How can a binder cover exposed hydrophobic side chains when charged and polar groups lie all around them? Burying a greasy surface is favorable, but burying a charge without a partner is costly. That is the problem posed by this site on a STAS/SEC14 domain-containing protein from Halorientalis. All structures and outcomes here come from computation, not from measurements of binding.

The target: MVLEVYAESEAYTLGWDPELEAVVLEWQTTPDGESFRAGQEALLSLVEERTATKILADCRAFESFPDETEWLREDWSPRFLATNVEYGAYIYPEDRVAQFELDRMGRIDSDIPLEQLFAEDLPEARAWLRAK

The starting design, a 70-residue minibinder: MRKRFRNSRERERYRRILEALYDEFKEEYKKIKKKAKKVKEGSPKHKRLKRRLRVIKSILEEIMEELRAL

Structure prediction before any mutation:
């Protein structure tokens, strides 16, 4: 319920949820490329600091994904997969186009050794993570 | 990855779902195109709207390819 905030900007809030034992990245807007990378780097830092096994990424505010797919795939993801994270819950954007973008990304990369949930809302994401 | 259908009723249900998605995104395309006309060309907002149009067009093309394969 109460998030221990680690970092905060106009684009995102990053924190630790002690009840879920999860790092939570909540996007407040559709970030530009620099803000997107900054949030993703902060996520990695906190995951490593807490040796977290669970993350929750809240993308409800996205109207589109930043054009950072290549960076995510080639640079960020290999580093993320080297962490201790085993479970990732991602809350779908409320925007329909952004929802479809997320679905396309998930369908393309199906060999990730991470158990993932693409949740419709926050209660679903929290319930799933709580059970892990 | 490939859709497999047990019968023609299941395939027809999927076709209807795809057609509804196509209509939804086509309407969104029209809406965003109108919005882009009201925004200063070259501005950050205009660039975001144009990118959004490109994404929607890609989605529509994907849906049409799936419909064609049924």
């Amino acid at each position: 319920m109460v998030l221990e905030v680690y970092a905060e900007s106009e684009a995102y809030t990053l924190g630790w949820d002690p009840e879920l034992e999860a790092v939570v990245l909540e996007w407040q807007t559709t970030p530009d490329g620099e803000s997107f990378r900054a949030g993703q780097e902060a996520l990695l830092s906190l995951v490593e600091e807490r040796t977290a096994t669970k993350i929750l990424a809240d993308c409800r505010a996205f109207e589109s994904f930043p054009d950072e797919t290549e960076w995510l795939r080639e640079d960020w993801s290999p580093r993320f997969l080297a962490t201790n994270v085993e479970y990732g819950a991602y809350i779908y954007p409320e925007d329909r186009v952004a929802q479809f973008e997320l679905d396309r990304m998930g369908r393309i990369d199906s060999d990730i050794p991470l158990e993932q949930l693409f949740a419709e809302d926050l209660p679903e994401a929290r319930a799933w993570l709580r059970a892990k | 990855m490939r859709k497999r259908f047990r019968n023609s009723r299941e395939r027809e249900r999927y076709r209807r779902i795809l057609e509804a998605l196509y209509d939804e995104f086509k309407e969104e395309y029209k809406k965003i195109k109108k919005k882009a006309k009201k925004v200063k060309e070259g501005s950050p907002k205009h660039k975001r709207l144009k990118r959004r149009l490109r994404v929607i067009k890609s989605i529509l093309e994907e849906i049409m390819e799936e419909l064609r394969a049924l």

Target residues are always labelled as such, and all others belong to the binder.

Q: The starting design has no reliable placement on the target, so its contacts are unknown. What do V55→R and I56→F, in helix 2, do?

A: The candidate is a poorer predicted binder and is dropped. Its placement is also uncertain, so contacts cannot explain the loss.

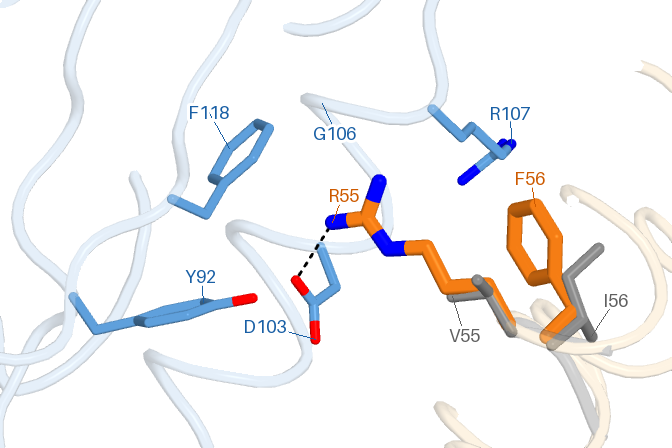
V55→R and I56→F near target Y92, D103, R107 and F118, with old side chains gray, new ones orange and target residues blue. In every panel, a dashed line is a polar contact in that particular model; the text goes by what most predictions agree on, which may be fewer bonds.

Q: S58 and E62, also in helix 2, have no known partners either. How do S58→E and E62→K fare?

A: This pair is inferior by the score. No dependable binding mode emerges to suggest why, and the starting design stays.

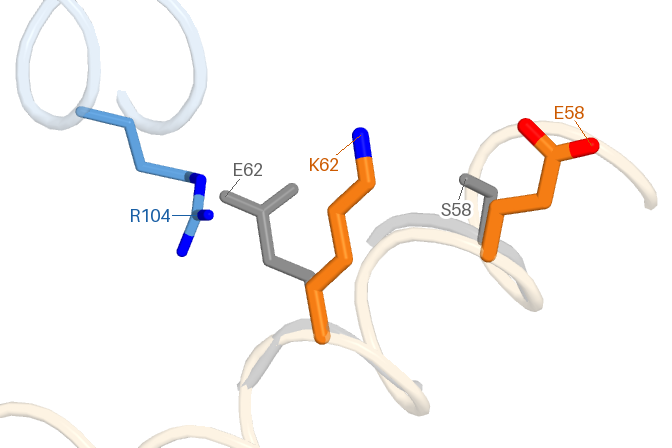
S58→E and E62→K beside target R104.

Q: Still without known contacts, what follows from E28→I in helix 1 together with P44→K and E62→F in helix 2?

A: The candidate is more likely to bind, by the model, and becomes the best design so far. It now docks in a defined way: I28 lies against target R96, F62 meets target F100 and R104, and K44 has no consistent partner. The new hydrophobic side chains plausibly suit the target's aromatic ring and arginine stems, though no single edit can take the credit.

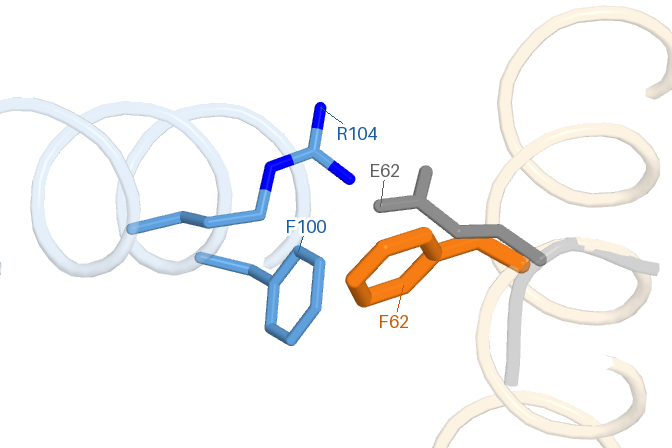
E62→F with target F100 and R104.

Q: E24, in helix 1, rests against target R96 and forms a salt bridge with it. What does E24→W do?

A: The modelled interaction gets much weaker, and the binder loses its defined placement. Tryptophan can stack on arginine, but apparently that cannot replace the charge pairing.

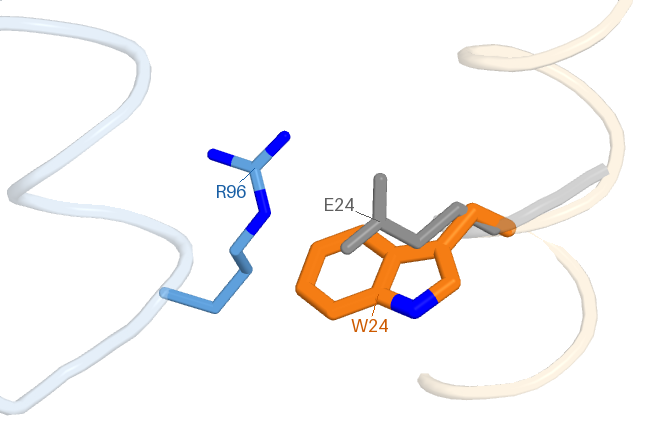
E24→W beside target R96.

Q: F25, in helix 1, nestles among target R96, V97 and F100. In helix 2, R48 and R52 form salt bridges with target E63 and D95, respectively. What about F25→Q, R48→Y and R52→K?

A: The result is a far poorer predicted binder, with no reliable docking. Lysine preserves the charge at 52, so losing the ring at 25 or the charge at 48 seems the likelier cause.

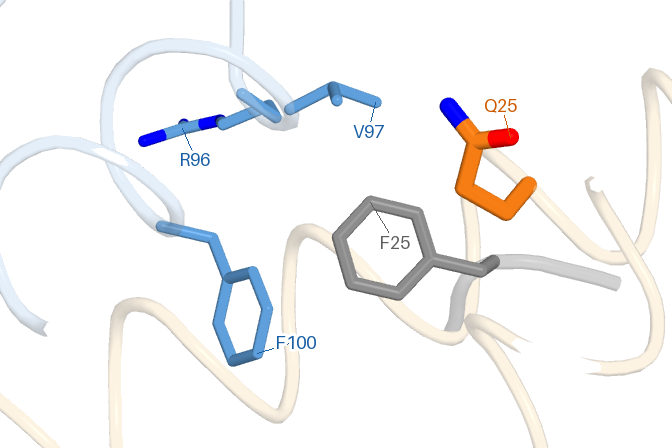
F25→Q among target R96, V97 and F100.

Q: E24 and I28 both contact target R96, while I59 in helix 2 leans on target F100. How do E24→Y, I28→D and I59→L compare?

A: They are far inferior by the score, and the placement becomes uncertain. A salt bridge is removed and two hydrophobic contacts are altered at once, so any of these could be responsible.

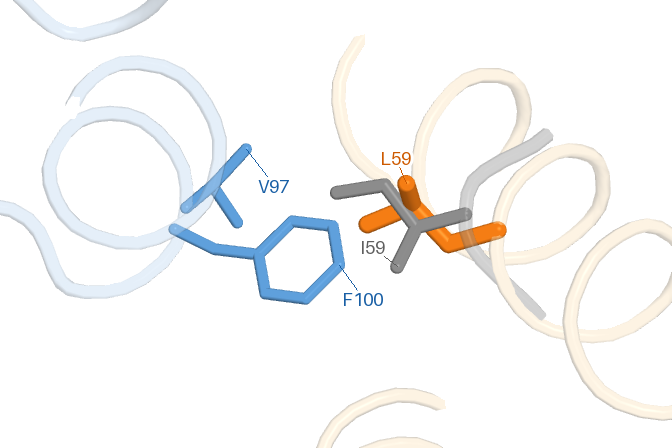
I59→L near target V97 and F100.

Q: L21, in helix 1, only grazes target R96 and F100. What happens with L21→D?

A: The modelled interaction gets stronger, and the edit is carried forward. D21 forms a salt bridge with target R96, and I63 now reaches target F100. An acid that complements the arginine seems more useful here than a mostly idle leucine.

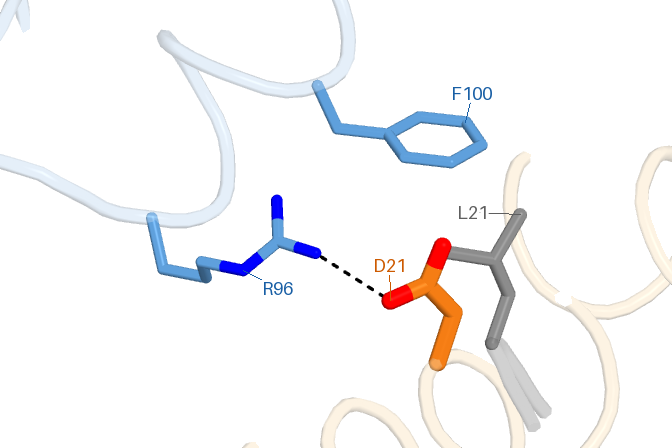
L21→D with target R96 and F100.

Q: E24 now shares target R96 with D21. What is the effect of E24→Y alone?

A: By the model, binding is much less likely, and no clear docking remains. Since tryptophan behaves similarly, the glutamate's charge probably matters even with another acid nearby.

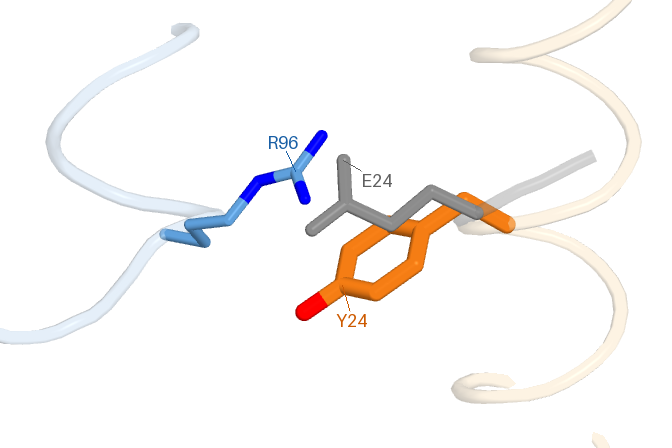
E24→Y beside target R96.

Q: I28 lies along target R96. How does I28→V, one carbon smaller, fare?

A: It makes a poorer predicted binder, so I28 stays. Valine loses the contact with target R96 and only brushes target V97, suggesting that it lacks the reach.

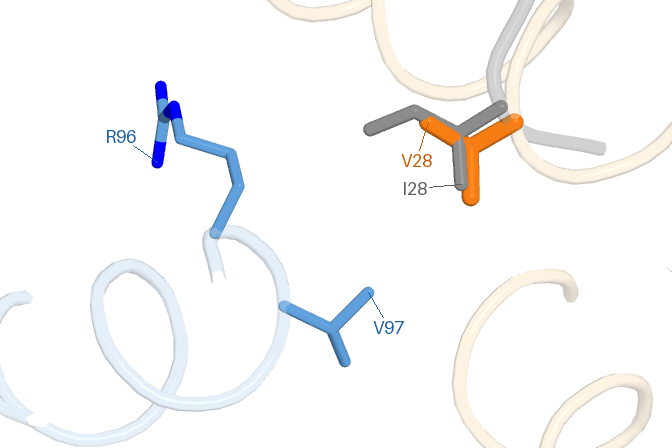
I28→V near target R96 and V97.

Q: F25 touches target R96, V97 and F100. What does F25→W do?

A: The candidate is far inferior by the score and cannot be placed reliably. Tryptophan is still aromatic, so its size or shape is the probable difficulty.

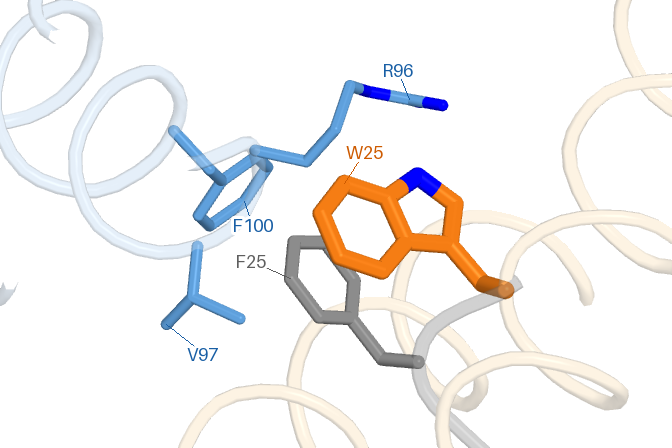
F25→W among target R96, V97 and F100.

Q: In helix 2, F62 contacts target F100 and R104, and I63 also meets target F100. What follows from F62→M and I63→T?

A: The modelled interaction gets much weaker, leaving no settled binding mode. A flexible chain and a small polar group may cover target F100 less well, but their effects cannot be separated.

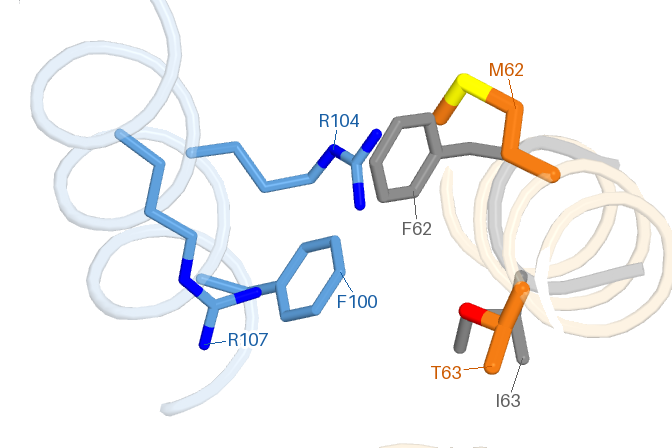
F62→M and I63→T with target F100, R104 and R107.

Q: E24 pairs with target R96. R52 pairs with target D95 and hydrogen-bonds to the backbone of target E63, while V55 skims target V97 and E101. What about E24→R, R52→H and V55→I?

A: This candidate is much less likely to bind, by the model, and its docking is unresolved. R24 may repel target R96, and a mostly neutral histidine would be a poor partner for target D95. Extra bulk at 55 could also contribute.

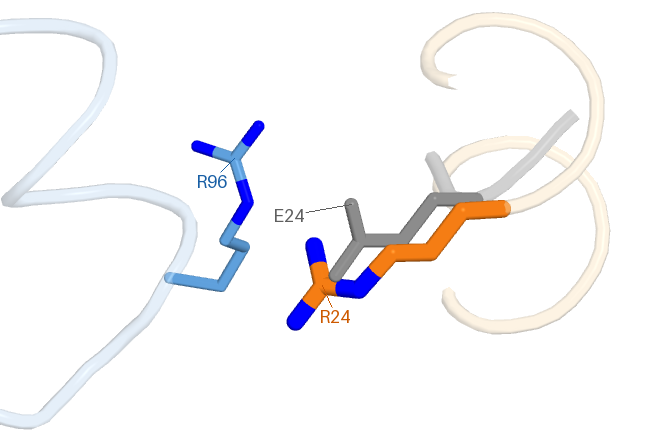
E24→R beside target R96.

Q: Starting from those same contacts of R52 and V55, how do R52→K and V55→A compare?

A: They give a better predicted binder, and both are kept. K52 retains the salt bridge to target D95 and lies against target V97, though the backbone hydrogen bond goes. A55 lightly touches target S64, V97 and E101. Elsewhere, I59 gains target V97, while R48 loses its salt bridge to target E63. The smaller pair may let helix 2 settle more snugly.

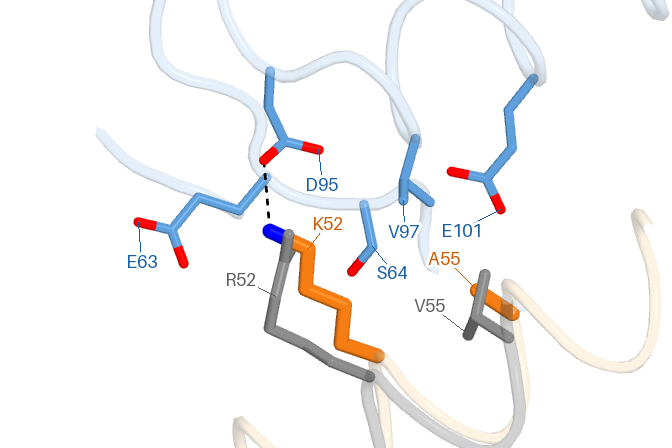
R52→K and V55→A with target E63, S64, D95, V97 and E101.

Q: F25 sits against target R96, V97 and F100, and A55 makes only those light contacts. What do F25→D and A55→H do?

A: By the score, the candidate is far inferior, and it has no dependable placement. Aspartate probably suits the hydrophobic patch badly, and histidine may crowd the interface.

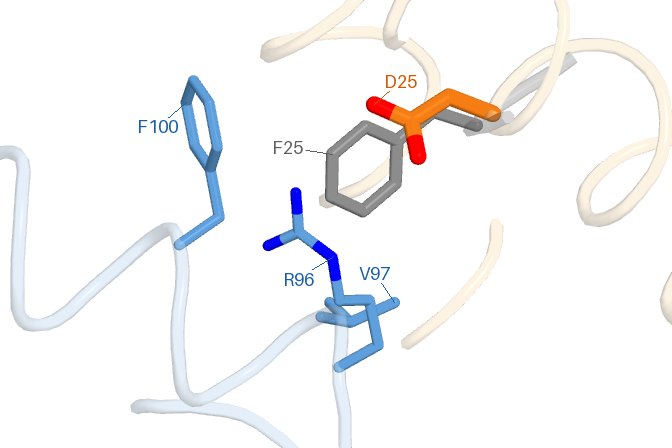
F25→D among target R96, V97 and F100.

Q: M1 and K3, in the opening loop, and S8, in helix 1, make no lasting contact with the target. What comes of M1→S, K3→R and S8→G?

A: Predicted binding is essentially unchanged, and the edits are not kept. The new residues also find no regular partner, which likely explains the indifference.

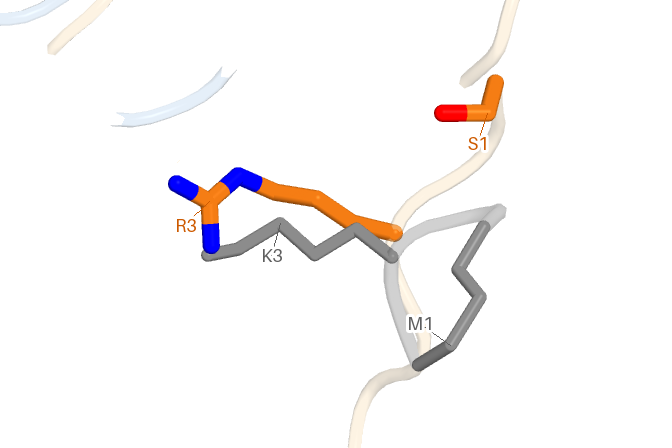
M1→S and K3→R, with no target residue close enough to draw.

Q: I28 still rests on target R96. What happens with I28→D?

A: The modelled interaction gets weaker, even though D28 forms a salt bridge with target R96 and S58 gains a hydrogen bond to target R104. With D21 and E24 already serving target R96, another acid may be worth less than isoleucine's packing, which valine also fails to supply.

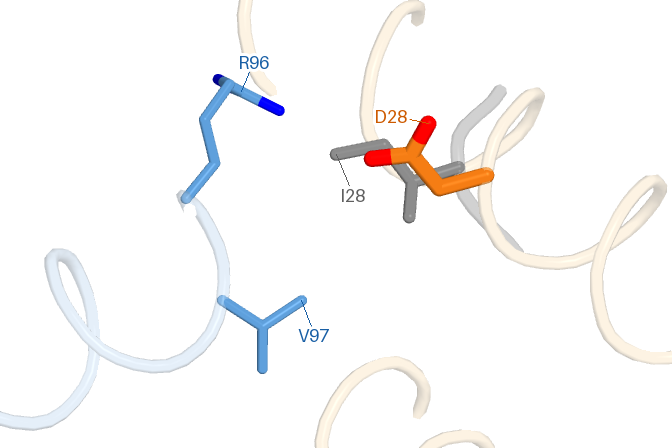
I28→D near target R96 and V97.

Q: How does F25→N, replacing only the ring that meets target R96, V97 and F100, fare?

A: It is a much poorer predicted binder. N25 keeps only target F100. Contacts appear between E24 and target F100, I28 and target V97, and A55 and target E101. However, D21 loses its salt bridge, I59 loses target V97, and F62 loses target F100. Phenylalanine appears to hold both helices in register, consistent with every replacement tried here.

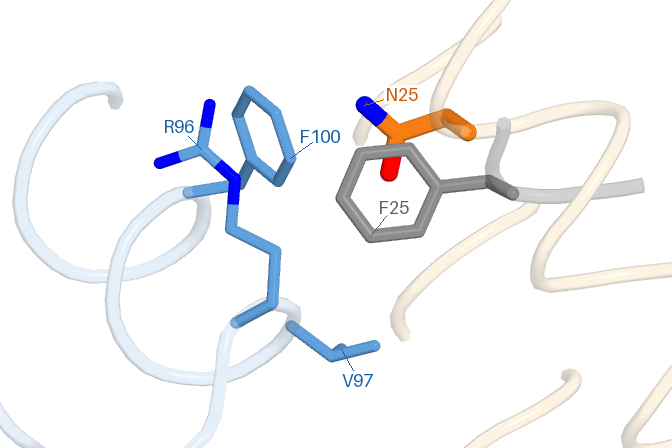
F25→N among target R96, V97 and F100.

Q: R51, in helix 2, makes glancing contact with target S64. What does R51→Q do?

A: The candidate is far superior by the score, and the edit is kept. Q51 hydrogen-bonds to target S64 and the backbone of target P31, and rests against target P66. In addition, I28 gains target V97, K52 gains target S64, and I59 gains target E101. The shorter, neutral amide can both donate and accept hydrogen bonds, and probably fits these loops better than arginine.

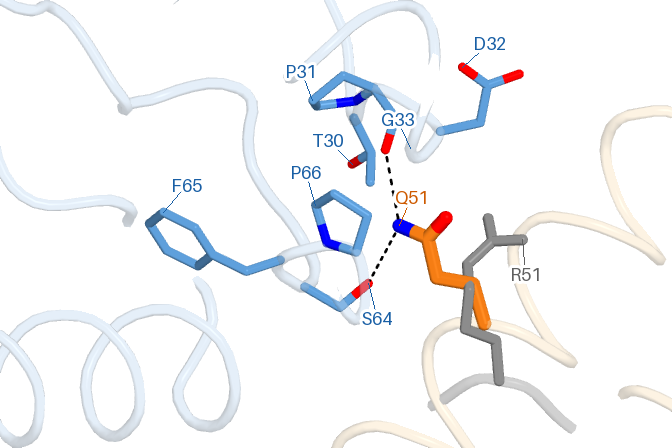
R51→Q with target loop residues including P31, S64 and P66.

That candidate is the best overall. It carries L21→D, E28→I, P44→K, R51→Q, R52→K, V55→A and E62→F, has a confidently modelled interface, and is a far better predicted binder than the start.

Its sequence: MRKRFRNSRERERYRRILEADYDEFKEIYKKIKKKAKKVKEGSKKHKRLKQKLRAIKSILEFIMEELRAL

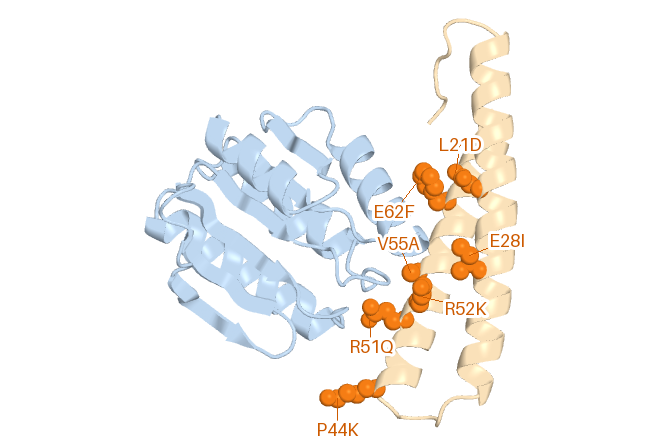
The final complex, with the target pale blue, the binder pale orange and side chains that differ from the start as orange spheres.

The predictions favor a binder that covers target V97 and F100 with hydrophobic side chains from two helices: phenylalanine at 25 and 62, and isoleucine at 28, 56, 59 and 63. Single edits support this most directly at 25 and 28. Around that core, they favor acids at 21 and 24 for target R96, and glutamine at 51 for the loops bearing target P31 and S64. Lysine at 52, pairing with target D95, is favored in combination with a small alanine at 55.

They disfavor aromatic replacements for E24, larger or polar side chains at 25, and a shorter or acidic one at 28. Combined edits also caution against a positive charge at 24, bulk at 55 and less hydrophobic cover at 62 and 63. In these models, a new salt bridge helps where it replaces a marginal contact, but not where it displaces useful packing.